Client: What does the starting design look like, and how does it sit? The target is the small subunit of exodeoxyribonuclease VII from an unclassified Crocinitomicaceae.

Target sequence: MEDPKDYASAFAELKEILSALQQDEIGVDALAEKVKRAAHLISYCGERLRSTENEVQKVLDELGEEG

Starting nanobody, numbered sequentially along the chain: QVKLQESGGGLVQPGGSLRLSCASSVPLSSIEFGGWYRQAPGKQRELVAGIAPFGLTLYADSVKGRFTISRDDAKNTVFLQMNSLTTEDTAVYYCNADARIDGRTDEYWGQGTQVTVSS

Computed backbone of the complex, before any changes:
Amino acid sequence: MEDPKDYASAFAELKEILSALQQDEIGVDALAEKVKRAAHLISYCGERLRSTENEVQKVLDELGEEG
Amino acid sequence: QVKLQESGGGLVQPGGSLRLSCASSVPLSSIEFGGWYRQAPGKQRELVAGIAPFGLTLYADSVKGRFTISRDDAKNTVFLQMNSLTTEDTAVYYCNADARIDGRTDEYWGQGTQVTVSS
């Protein structure tokens, strides 16, 4: 499964998939492929957010030690 | 490496029930999508049921109301409860998962378990 380029592109693609899922004319196999992609994008975004939180926490820890 | 191992297959009479288990060698928190596929002789492999984060489930029309997919994170196991079985459910059932390991998401398959519905 290919990772998106960045958080913004992941979110844009996820919105497109959610819009497509509101249509009820696709078969279960095609629906599953869209759900798999959506789940991957959600996982990627969560990973990016945790990475950002860790970097912010490191900066906060460093500032606290200087104080 | 990610390993998926199916169990619970076997021979059952029409109208009977079976519960398939798929044990994962990695935590289910690493699984982005889990599913059960089946392949009958001379047919293409088809999705039977899928489970995604937040409890989202998918079912083939042929099994809706009879089959239930679920997961137990404490046991690292995905289940397929199969009720009201018919001869048309006879197939090899495969566990499938998209797992994210070391920043990469790949698809994994189990070896399959035979389910035979016959009187």

Consultant: Every structure and outcome here is computed, and none of these binders has been made or assayed. The nanobody lies along the target's helical stretch from V28 to E47. Binder residues F33, L47, P53, F54, L56 and L58 cover a largely nonpolar face running from target V28 to I42. Binder E32 hydrogen-bonds to target H40 and S43, while binder Y37 and E107 hold target K36. In CDR3, R100 and T105 reach the target's N-terminal loop.

Client: What does L58->I do? That CDR2 leucine rests on target L31, A32 and V35.

Consultant: Predicted stability is about the same, so the starting design remains the current lead. Isoleucine keeps L31 and A32 but misses V35, and binder L47 loses target V28 and D29. A similar aliphatic side chain seems an adequate substitute.

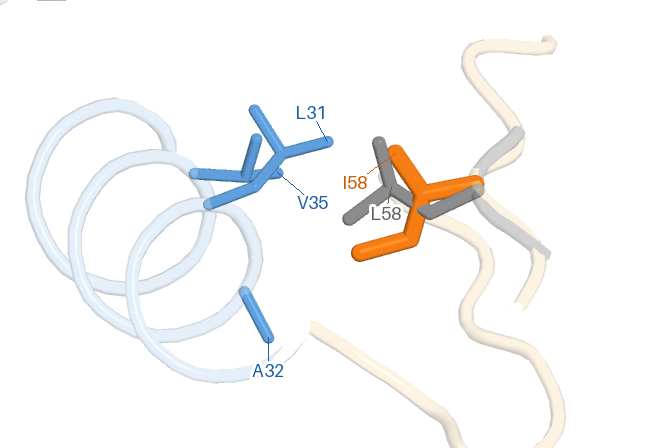
L58->I beside target L31, A32 and V35, with the old side chain gray, the new one orange and target residues blue. These views use one predicted model apiece and draw its polar contacts as dashes; the description keeps to bonds found in a majority of the models.

Client: And L56->S + R100->T? L56 in CDR2 touches target V35, and R100 forms salt bridges with target D3 and E47.

Consultant: This candidate is predicted to destabilize the complex greatly, and no reliable pose emerges. It gives up both nonpolar packing and charge pairing, so I can't assign the loss to either swap.

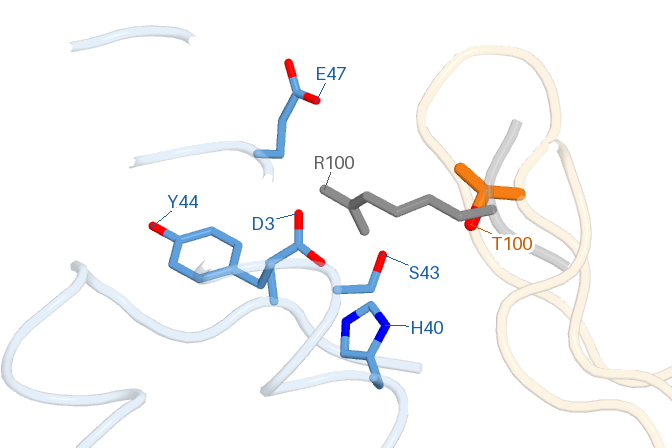
R100->T with target D3, H40, S43, Y44 and E47.

Client: How about L56->Y alone, at that contact with target V35?

Consultant: It leaves predicted stability essentially unchanged. Tyrosine also lies against V35, though binder L47 loses its backbone hydrogen bond to target D29. The ring probably just does the leucine's job.

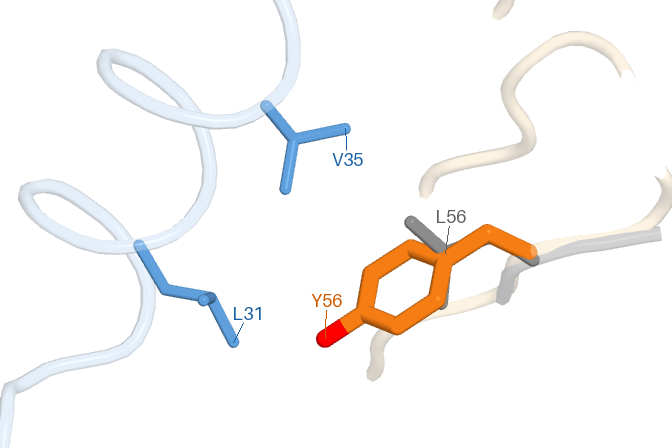
L56->Y near target L31 and V35.

Client: What about A52->V + D98->Y? A52 in CDR2 grazes target V35, and D98 in CDR3 only brushes target M1 and K36.

Consultant: Together they are predicted to stabilize the complex, and this candidate becomes the current lead. V52 settles against target A39, as does binder F54, and Y98 lies on M1 and K36. Binder E107 loses its salt bridge to K36. Added nonpolar packing plausibly outweighs that, though the two swaps' shares are unknown.

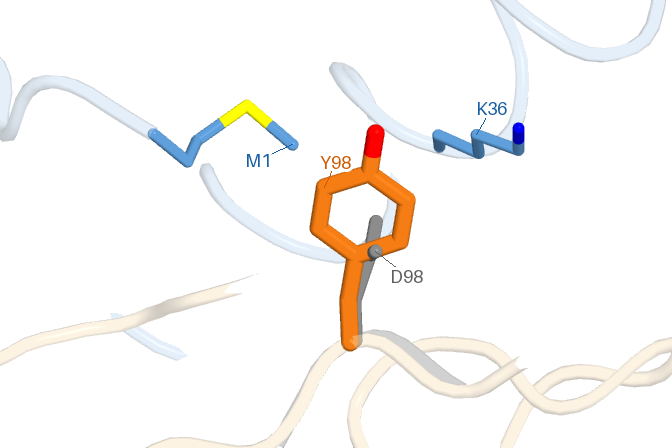
D98->Y with target M1 and K36.

Client: F33 in CDR1 sits against target V35 and K36. What happens with F33->M?

Consultant: The swap is predicted to destabilize the complex. Methionine reaches the same residues, and target K36 trades its hydrogen bond with binder Y37 for one with Y98. A flexible chain may cover this patch less well than a flat ring.

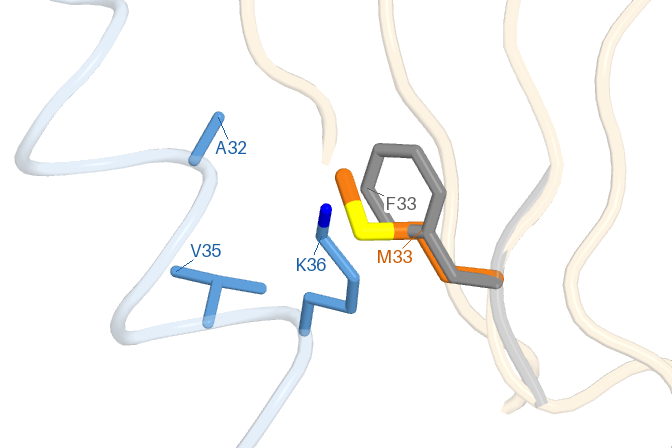
F33->M with target A32, V35 and K36.

Client: And Y98->G, where the tyrosine covers target M1 and K36?

Consultant: Here the prediction is a less stable complex. Glycine makes no lasting contact, binder F54 leaves target A39, and L56 leaves target V35. Binder N96 and E107 pick up polar bonds to K36, but these apparently can't replace the ring's packing.

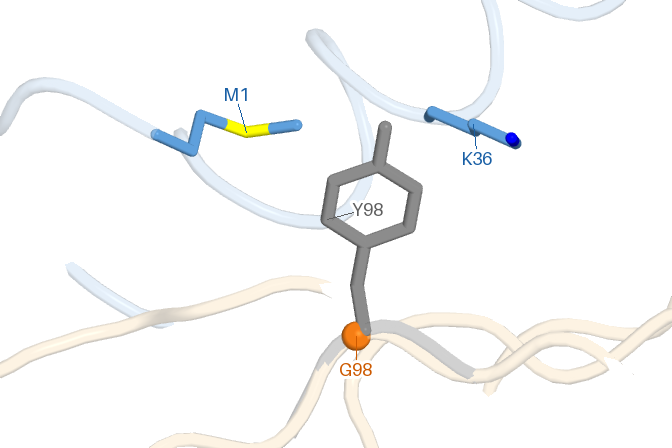
Y98->G beside target M1 and K36.

Client: In the current lead, L58 touches target A32 and V35. How does L58->R fare?

Consultant: A large destabilization is predicted, with no dependable pose. Arginine would likely put a long, charged side chain against a nonpolar patch that offers little to offset burying it.

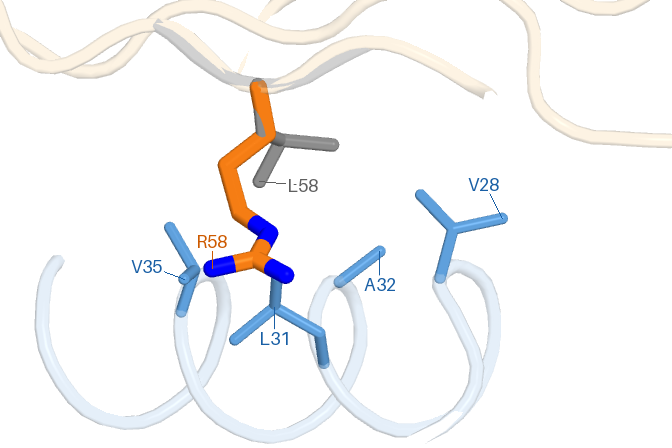
L58->R laid onto the earlier design's pose, with target V28, L31, A32 and V35.

Client: What of F33->L + L56->H? Both old residues touch target V35, and F33 also meets K36.

Consultant: The pair is predicted to destabilize the complex severely, and the binder's placement becomes uncertain. Losing the ring at 33 and adding polarity at 56 could each weaken the packing around V35, but their effects can't be separated.

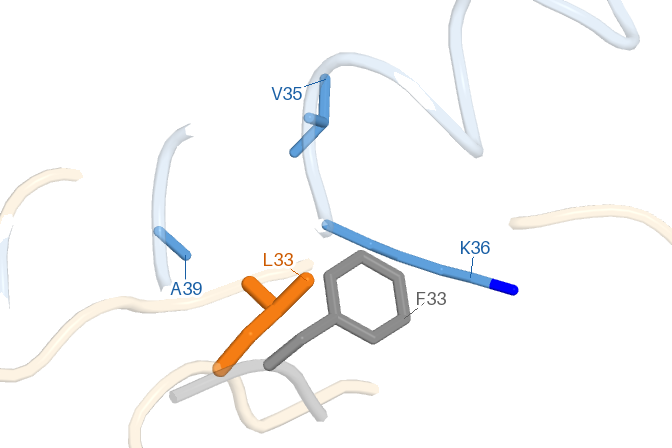
F33->L with target V35, K36 and A39.

Client: Does Y98->W change anything, given the tyrosine's contacts with target M1 and K36?

Consultant: Predicted stability hardly moves, so Y98 stays. Tryptophan covers the same residues. Taken with the glycine result, this suggests that either ring supplies enough surface for the methionine and the lysine's hydrocarbon stem.

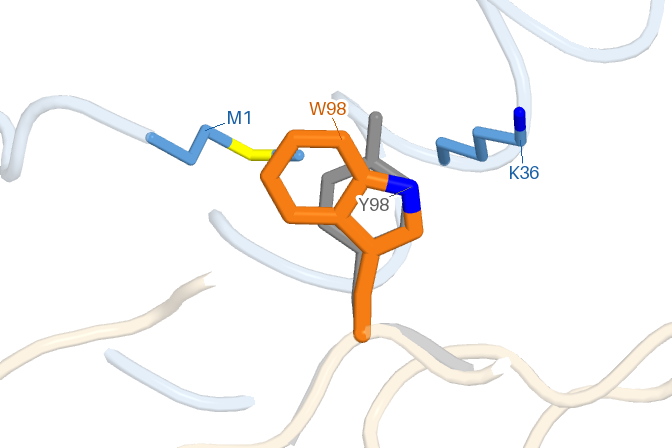
Y98->W against target M1 and K36.

Client: F54 in CDR2 leans on target A39 and I42. What does F54->N do?

Consultant: It is predicted neither to stabilize nor to destabilize the complex appreciably, and F54 is kept. Asparagine has no steady contact, and binder L56 slips off target V35. The contacts don't explain why those losses cost so little.

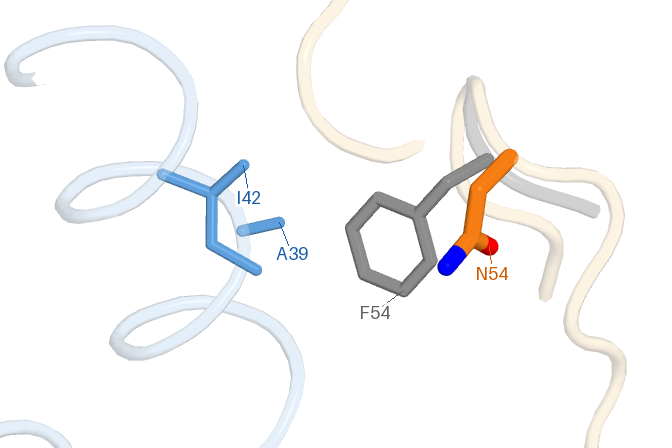
F54->N near target A39 and I42.

Client: And F33->W, where phenylalanine meets target V35 and K36?

Consultant: Tryptophan is predicted to stabilize the complex and joins the current lead. It keeps both contacts and extends to target A32. Since methionine fared worse than phenylalanine, a broad, rigid ring probably suits this part of the helix.

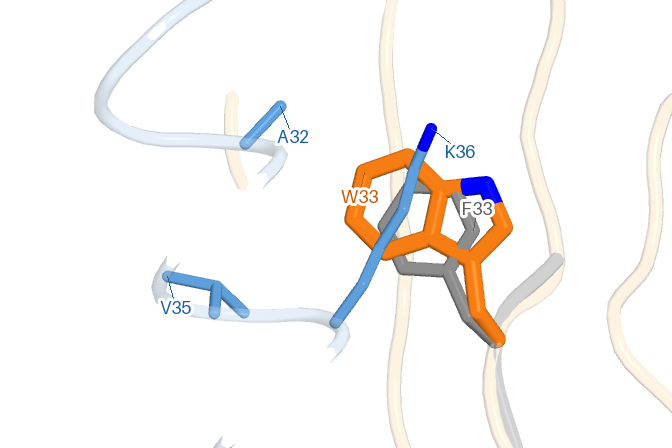
F33->W with target A32, V35 and K36.

Client: L58 now rests on target L31 and A32. What about L58->H?

Consultant: That swap is predicted to destabilize the complex sharply. Histidine retains only L31, and binder W33 also loses A32. With isoleucine tolerated and arginine not, I infer that this site favors an aliphatic side chain over a polar one.

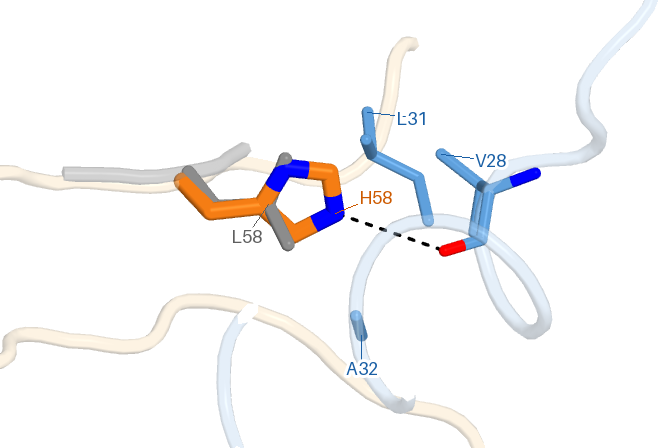
L58->H with target V28, L31 and A32.

Client: What happens with D102->G? That CDR3 aspartate has no regular contact with the target.

Consultant: No real change in stability is predicted, and D102 remains. Glycine makes no steady contact either, so the position probably contributes little to the interface.

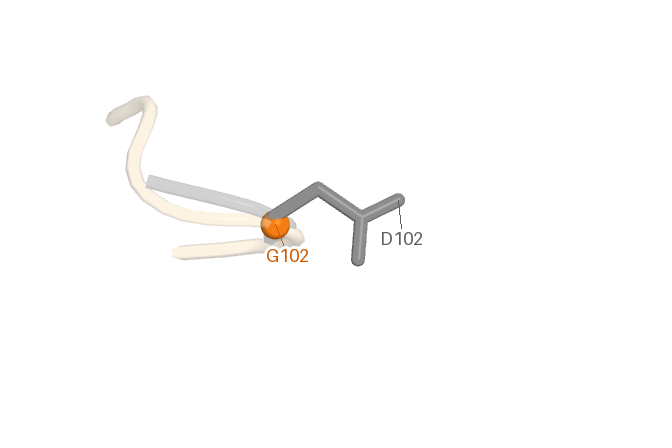
D102->G, with no target residue close enough to be drawn.

Client: How about R100->E, at the salt bridges to target D3 and E47?

Consultant: Reversing the charge is predicted to destabilize the complex. Glutamate loses the salt bridges and merely grazes target S43, although binder L47 regains target V28 and D29. The acidic D3 and E47 presumably repel it.

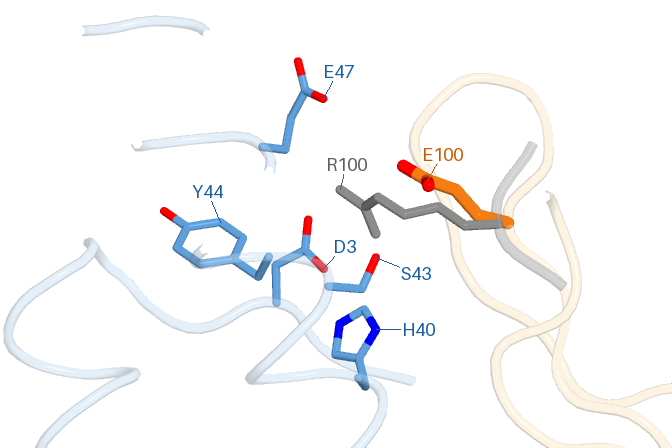
R100->E with target D3, H40, S43, Y44 and E47.

Client: And P53->F? In the current lead, that CDR2 proline no longer holds a steady contact.

Consultant: The prediction is that it stabilizes the complex, making this candidate the current lead. Phenylalanine spreads over target A39, I42 and S43. Binder L47 also gains packing on target V28 and A32 and a backbone hydrogen bond to D29. The ring likely fills space that proline left open.

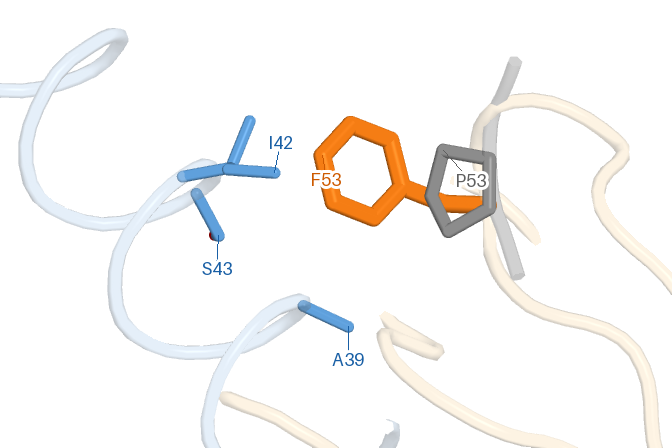
P53->F with target A39, I42 and S43.

Client: What does F53->G + T105->P do? F53 covers target A39, I42 and S43. T105 touches target M1 and H40, with a backbone hydrogen bond to M1 and another hydrogen bond to H40.

Consultant: This candidate is predicted to destabilize the complex heavily and yields no trustworthy pose. Glycine removes the ring, while proline lacks both threonine's hydroxyl and a backbone NH. Either swap could be responsible.

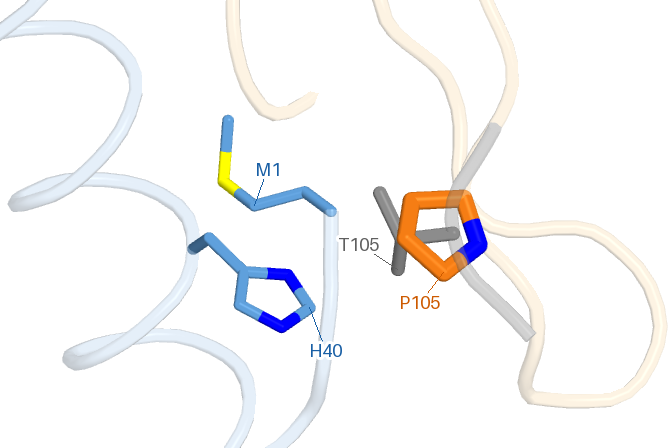
T105->P beside target M1 and H40.

Client: Which design comes out best overall?

Consultant: The one carrying F33->W + A52->V + P53->F + D98->Y. It is predicted to form a far more stable complex than the start, with moderate confidence in the modelled interface.

Final sequence: QVKLQESGGGLVQPGGSLRLSCASSVPLSSIEWGGWYRQAPGKQRELVAGIVFFGLTLYADSVKGRFTISRDDAKNTVFLQMNSLTTEDTAVYYCNAYARIDGRTDEYWGQGTQVTVSS

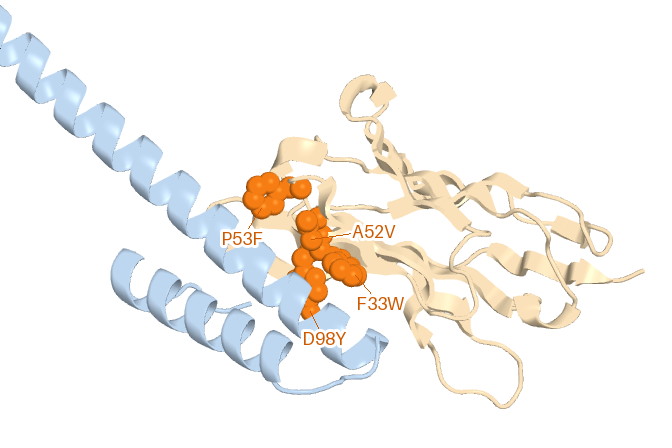
The final complex, with the target pale blue, the binder pale orange and side chains that differ from the start as orange spheres.

Client: So what does this target want from a binder?

Consultant: The predictions favor broad nonpolar cover of its helix. That means tryptophan at binder position 33 over target A32, V35 and K36, phenylalanine at 53 over A39, I42 and S43, and leucine or isoleucine at 58 near L31 and A32. Tyrosine or tryptophan suits binder position 98, against target M1 and K36. Binder V52 fits against target A39, though its separate benefit is unknown.

They also favor a positive side chain at binder position 100, between target D3 and E47. The hydrogen bonds from binder E32, Y37 and T105 persist in the final model, but none is examined alone. Binder positions 54 and 102 look more forgiving, and 56 accepts tyrosine. The swaps to avoid, by these predictions, are arginine or histidine at 58, methionine at 33, glycine at 98 and glutamate at 100.